# Designing a minibinder against an arylsulfatase regulator

The target is an arylsulfatase regulator (Fe-S oxidoreductase) from Gammaproteobacteria.

Target sequence: MLLDDEWCAFLAEHHFLVGLSLDGPPEIHNQYRVTKGGRPTHKLVMRALTLLQKHHVDYNVLVCVNRTSAQQPLQVYDFLVMLPISRTCVFQ

Starting binder: SRRRIVRRMLRLASKAYDYFDIDELKDDPDYAPLLAAWRRVRRAASDDDPDGYPSERELLRALRDFLNAAFKVFDDGIYIHLRAQ

Predicted complex (target, then binder):
């Protein structure tokens, strides 16, 4: 993963805001959130979240609603409320 | 503290650049924008003018654009905003 401790320290110092695309638990997220090579991204985004928390970087979670997540709103909600304090969820 | 920011930017951007496997990426259509963003960071960092061009905010803006180009290729799902002051 490109994002690391040194990057996060710099982002925190200079007041950057990081957006994370995170649609819910892996089963929902990885259905459409894949790399250019078709690989799932849930693990990568969660690793980034852990680094952002560690360094107190401000972040927003960007949540896309799709057919799967619209059918399982409690599962998505339960996952999102487990996320750390200093974040904002933006639904699209 | 412009000089310190430039030094940090160069180290961090060079580390990100070394992360890239250029031989695998040269045919990727997102590679040209990534290289262009890298060149802008290098130019901004090399203009160590005491009169302050580019400004600190312009340097951070160039870095933001480079990181977003790099995340699009390597770490899709991460995006960076520079907060208004």
């Amino acid at each position: 993963m490109l994002l690391d401790d040194e990057w996060c320290a710099f982002l925190a110092e200079h007041h950057f805001l990081v957006g994370l695309s995170l649609d819910g638990p892996p089963e929902i997220h990885n259905q459409y959130r894949v790399t250019k090579g078709g690989r799932p991204t849930h693990k990568l985004v969660m690793r980034a979240l852990t680094l952002l928390q560690k360094h107190h970087v401000d972040y927003n979670v960007l949540v896309c609603v799709n057919r799967t997540s619209a059918q399982q709103p409690l599962q998505v909600y339960d996952f999102l409320v487990m996320l750390p304090i200093s974040r904002t969820c933006v639904f699209q | 503290s412009r000089r310190r920011i430039v030094r940090r930017m160069l180290r961090l951007a060079s580390k990100a650049y070394d992360y890239f496997d250029i031989d695998e990426l040269k045919d990727d259509p997102d590679y040209a924008p990534l290289l262009a963003a890298w060149r802008r960071v290098r130019r901004a960092a090399s203009d160590d003018d005491p009169d302050g061009y580019p400004s600190e905010r312009e340097l951070l803006r160039a870095l933001r654009d480079f990181l977003n180009a790099a995340f699009k290729v390597f770490d899709d799902g991460i995006y960076i905003h520079l907060r208004a002051q």

All structures here are models, so every effect on binding is a prediction rather than a measurement.

## The binder's helices and strand

The first candidate changes binder Leu67 to Glu and Gln85 to Tyr, and scores far below the starting design, our initial template. Leu67, in helix 4, rests against target Trp7, while Gln85 at the tail only grazes target His15. The variant cannot be placed reliably, but putting a charge against that aromatic ring is a plausible cause.

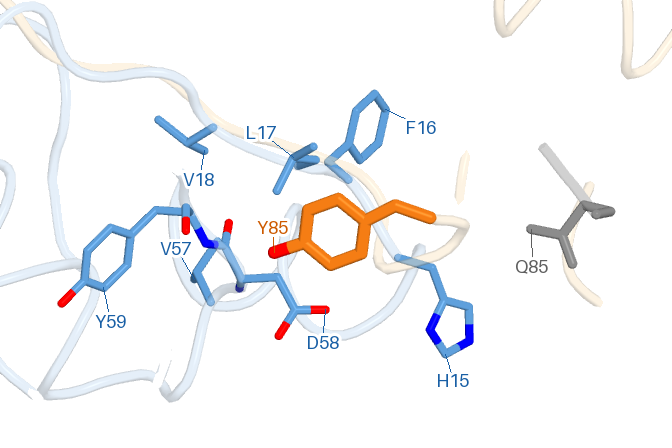
Gln85 to Tyr, overlaid on the template's pose near target His15, Phe16 and Asp58, with the old side chain gray, the new one orange and target residues blue. In every panel, a dashed line is a polar contact in that particular model; the text goes by what most predictions agree on, which may be fewer bonds.

With Leu12 to Ala, Glu56 to Gln and Ile78 to Val, predicted affinity is lower. Leu12, in helix 1, covers target Glu6, Trp7 and Phe10, whereas Ala reaches only Trp7. On the binder's strand, Ile78 nestles among target Leu3, Leu20, Leu44 and Ala48, but Val only skims that pocket. Position 56 has no lasting contact either way, so lost hydrophobic packing probably explains the drop.

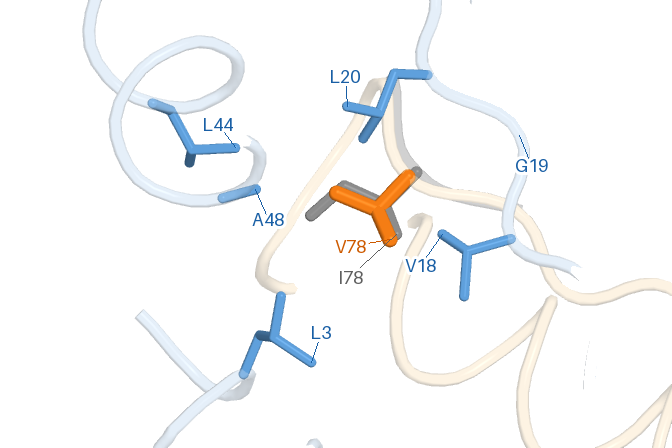
Ile78 to Val among target Leu3, Leu20, Leu44 and Ala48.

Changing Phe71 to Tyr, Asp76 to Lys and Arg83 to Asn leaves predicted affinity about level. In helix 4, Tyr71 keeps target Leu2 but loses Leu3, and loop position 76 stays peripheral. Past the strand, Asn83 trades a salt bridge with target Asp58 for a hydrogen bond to the His15 backbone, which may compensate. The template stays.

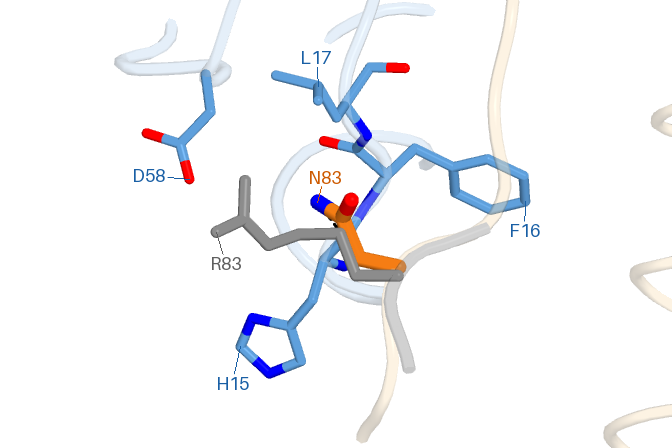
Arg83 to Asn near target His15 and Asp58.

A candidate with Leu12 to Ile, Arg64 to Leu and Ile80 to Val is predicted to bind worse. Ile12, which branches closer to the backbone than Leu, no longer reaches target Phe10. On the strand, Val80 leaves target Leu11 and Phe16 for Val18. Leu64, in helix 4, gains contact with Phe16, apparently too little to offset these losses.

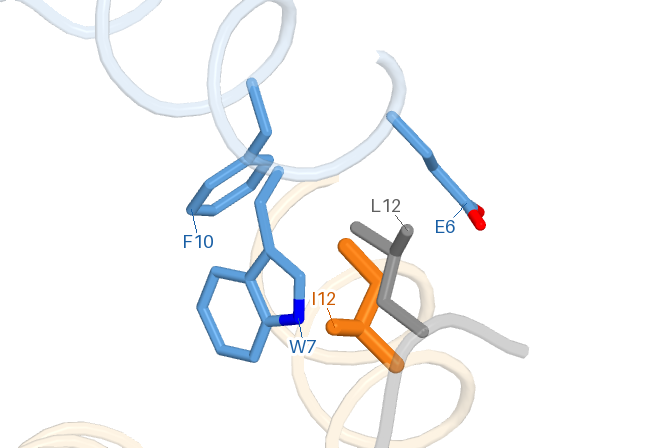
Leu12 to Ile beside target Glu6, Trp7 and Phe10.

Pairing Tyr79 to Thr with Ile80 to Val scores above the template, and both substitutions carry forward. Thr79 retains the backbone hydrogen bond to target Gly19, and Val80 holds target Leu11 while releasing Phe16. The contacts do not explain the gain, though Thr and Val both suit strands. Val80 is evidently acceptable here, which points suspicion for the previous drop toward its companions, especially Ile12.

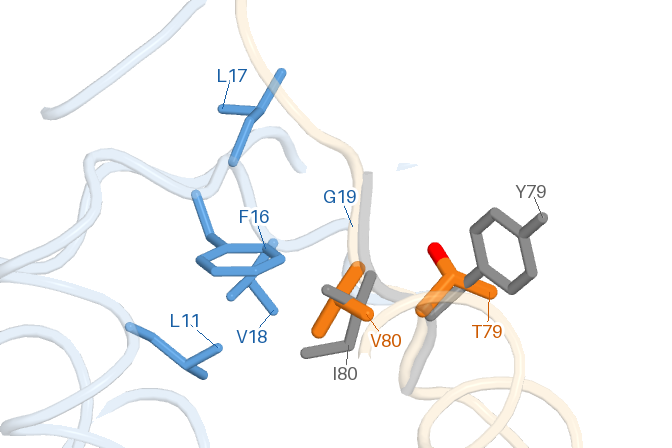
Tyr79 to Thr and Ile80 to Val along target Leu11, Phe16 and Gly19.

## The loops and the contacts around Trp7

Leu63 to Tyr with Gly77 to Leu scores on par with the template and is not kept. In helix 4, Tyr63 retains target Phe10 but loses Trp7. Just before the strand, Leu77 preserves the backbone hydrogen bond to target Ser21 and adds side-chain contact with Ser21, Arg33, Thr41 and Val45. Binder Ile78, however, slips off target Leu44 and Ala48, so gains and losses may cancel.

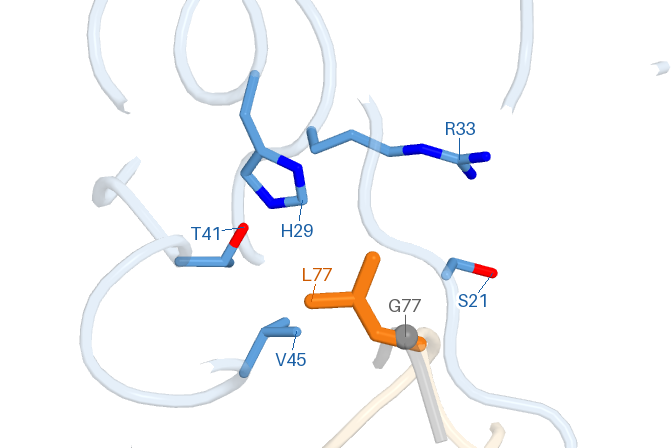
Gly77 to Leu near target Ser21, Arg33, Thr41 and Val45.

Predicted binding hardly moves with Asp28 to Glu and Phe71 to Leu, so the template stands. Glu28, in a loop, gives up the salt bridge to target Lys36. Leu71 keeps target Leu2 and loses Leu3, but binder Leu67 now touches both, perhaps filling in for the missing ring.

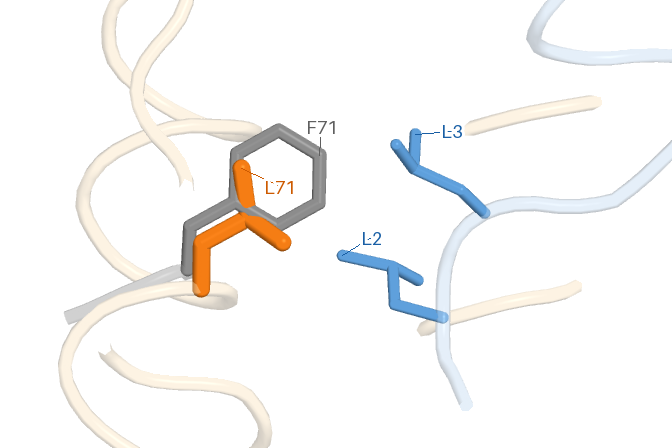
Phe71 to Leu beside target Leu2 and Leu3.

Arg11 to Ser, Ala16 to Val and Asp76 to Asn together also score level and are set aside. In helix 1, Ser11 drops a salt bridge to target Glu6, while Val16 settles against target Leu2 and Trp7, which Ala only brushed. Asn76 remains marginal. Added packing may balance the lost charge pair.

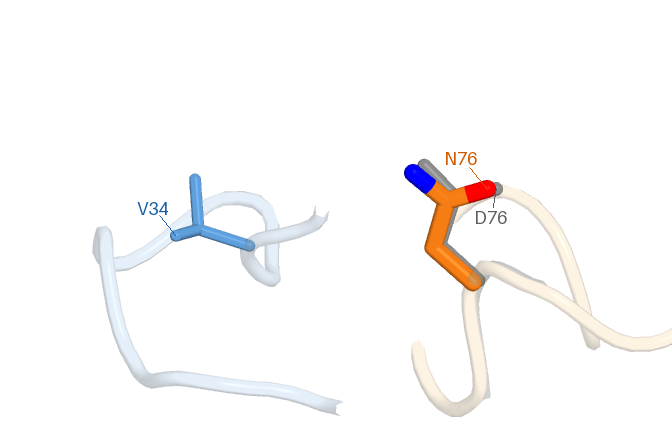
Asp76 to Asn near target Val34.

The candidate with Leu12 to Glu and Leu67 to Asn is predicted to bind far worse. Both leucines lie against target Trp7 in the template, and with polar replacements no dependable binding arrangement emerges. As with Glu67 earlier, this suggests that the tryptophan needs nonpolar neighbors.

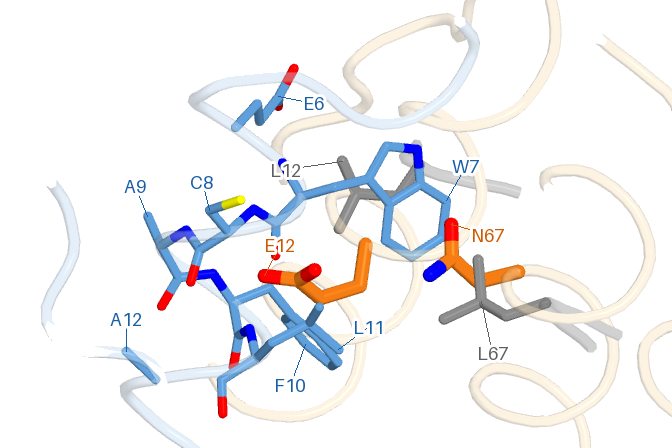
Leu12 to Glu and Leu67 to Asn, overlaid on the template's pose around target Glu6, Trp7 and Phe10.

Predicted affinity is higher with Ile5 to Leu, Ala16 to Ile and Tyr19 to Arg, and this becomes the template. All lie in helix 1. Position 5 shifts from target His14 to Phe10, and Ile16 fills space against target Leu2 and Trp7. Arg19 keeps the Leu2 contact and adds a hydrogen bond to the target's Met1 backbone. Fuller hydrophobic coverage and the new bond could both help, but their shares cannot be separated.

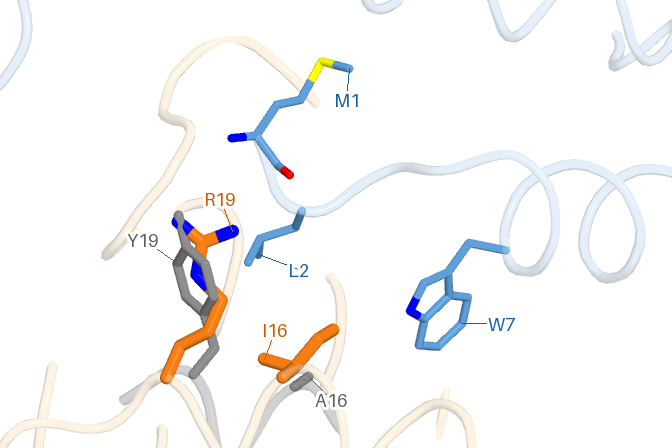
Tyr19 to Arg and Ala16 to Ile near target Met1, Leu2 and Trp7.

## Around Phe10, His14 and Leu17

Leu60 to Pro with Arg83 to Tyr scores far below the template. Leu60, in helix 4, spans target Phe10, His14 and Phe16. Proline holds none of them and, lacking a backbone NH, may also distort the helix. Tyr83 leans on target Leu17 but forfeits the Asp58 salt bridge. Since that bridge was lost earlier without evident cost, Pro60 is the likelier cause.

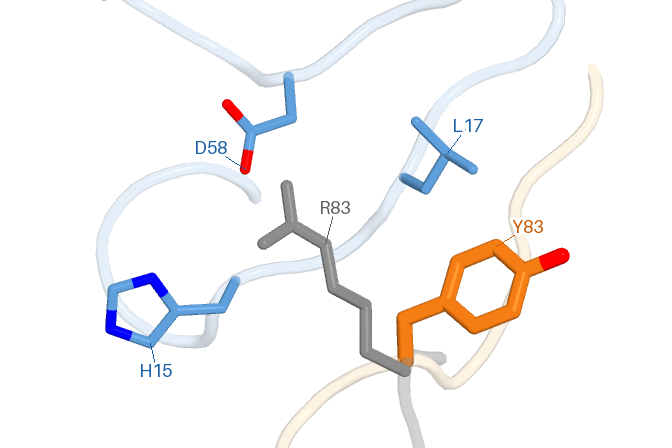
Arg83 to Tyr near target His15, Leu17 and Asp58.

His81 to Tyr alone leaves predicted affinity essentially unchanged and is not adopted. Both strand residues lie against target Leu17 and hydrogen-bond to it backbone to backbone, so the larger ring seems to add little.

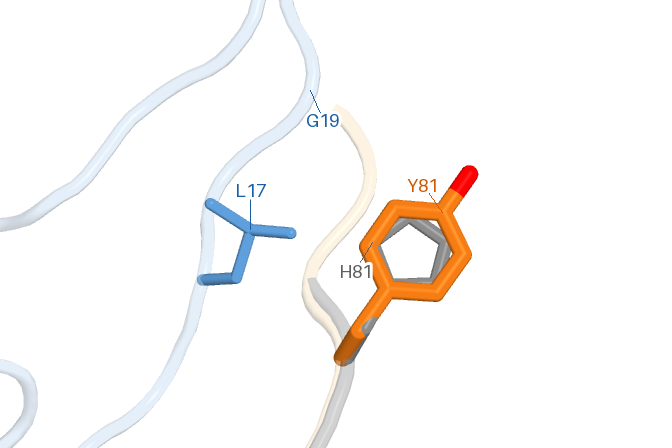
His81 to Tyr beside target Leu17 and Gly19.

Combining Met9 to Leu, Leu12 to Pro and Leu60 to Tyr lowers predicted affinity. In helix 1, Leu9 adds target His14 to its Phe10 contact, but Pro12 loses target Glu6 and may strain the helix. Tyr60 hydrogen-bonds to His14 while abandoning Phe10 and Phe16. Binder Leu5 and Arg8 also leave Phe10, so a less well covered ring may be the cost.

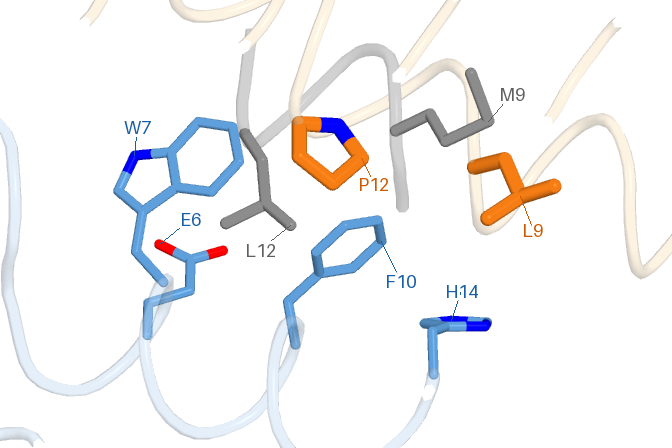
Leu12 to Pro and Met9 to Leu facing target Glu6, Trp7, Phe10 and His14.

Leu5 to Phe scores about the same as the template, which keeps Leu. The ring reaches target His14 as well as Phe10, but extra bulk near the start of helix 1 brings no clear predicted benefit.

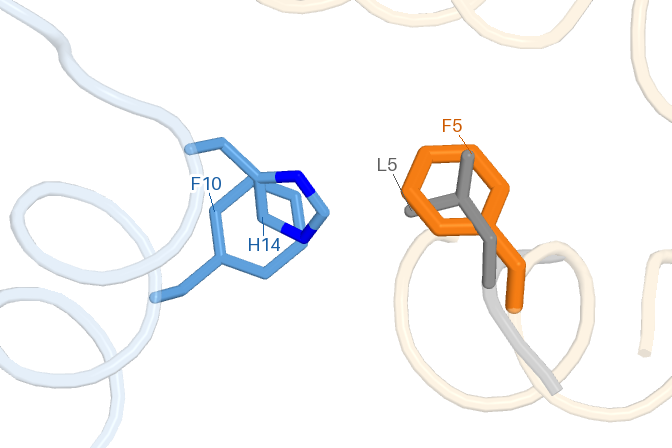
Leu5 to Phe beside target Phe10 and His14.

## The target's Arg33 loop and the interface edges

Gly77 to Pro, on its own, is predicted to bind better and joins the template. The backbone hydrogen bond to target Ser21 survives, and the ring meets target Arg33, Thr41 and Val45. Binder Lys72 and Asp75 gain hydrogen bonds to target Lys36, although Asp75 releases Met1 and Leu2. Leu77 reached the same patch with no net gain, albeit alongside Tyr63, so proline may also help by stiffening the loop that leads into the strand.

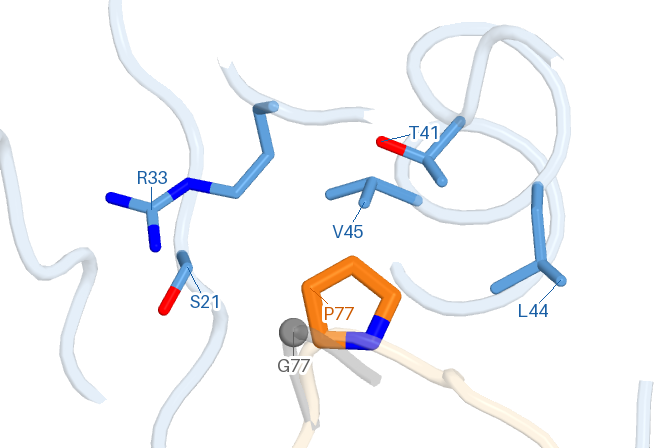
Gly77 to Pro near target Ser21, Arg33, Thr41 and Val45.

Asp28 to Asn makes little difference to predicted affinity and is left out. The neutral amide loses the salt bridge to target Lys36 and stays only loosely in touch. As with Glu28, the bridge looks dispensable, perhaps because binder Asp30 and Asp75 also pair with that lysine in the template.

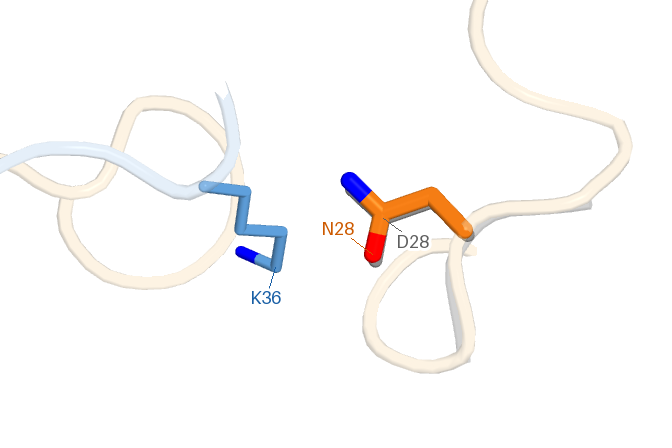
Asp28 to Asn beside target Lys36.

With Leu60 to Lys, Ala70 to Gly and Gln85 to Arg, the candidate scores below the template. Lys60 touches target His14 and Phe16 and hydrogen-bonds to the His14 backbone, yet loses Phe10, as Pro and Tyr did. Gly70 still only brushes target Leu2 and may loosen helix 4, while Arg85 leaves target His15. Any of these could contribute.

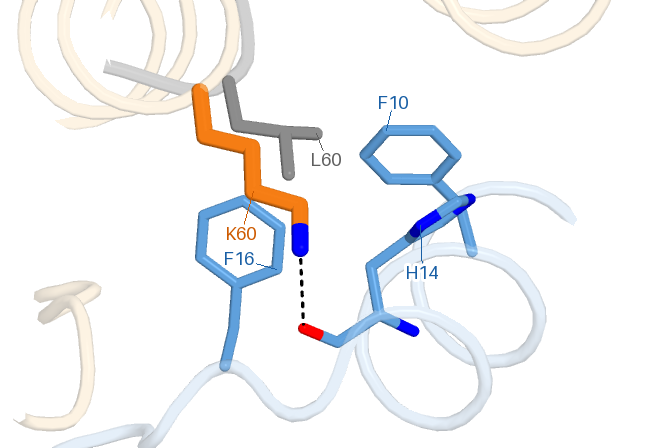
Leu60 to Lys near target Phe10, His14 and Phe16.

## What this target wants from a binder

The best design carries Ile5 to Leu, Ala16 to Ile, Tyr19 to Arg, Gly77 to Pro, Tyr79 to Thr and Ile80 to Val. Its modeled interface is confident, and it is predicted to bind far better than the start.

Best binder: SRRRLVRRMLRLASKIYDRFDIDELKDDPDYAPLLAAWRRVRRAASDDDPDGYPSERELLRALRDFLNAAFKVFDDPITVHLRAQ

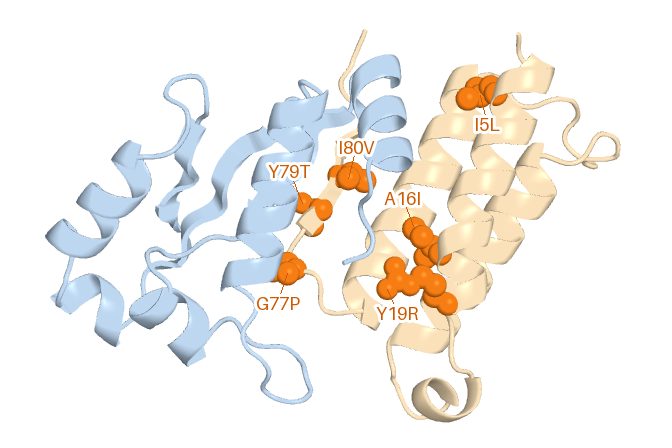
The final complex, with the target pale blue, the binder pale orange and side chains that differ from the start as orange spheres.

The predictions favor a nonpolar face over target Trp7, Phe10 and Phe16, built around binder Leu12, Leu60 and Leu67. Every candidate replacing one of these scores lower, though always with other substitutions present. Leu5, Ile16 and Arg19 extend that face favorably as a group.

They also favor a short strand paired with target Leu17, Gly19 and Ser21. Pro77 at its entrance is the only gain traced to a single substitution. Beyond it, the models prefer a full-sized hydrophobic residue such as Ile78, followed by Thr79 and Val80.

Binder positions 28, 71, 76, 81 and 83 look more forgiving, and individual edge salt bridges appear expendable. The changes to avoid are polar side chains against Trp7, proline within the contacting helices, smaller residues at 12 or 78, and replacements at 12 or 60 that uncover Phe10.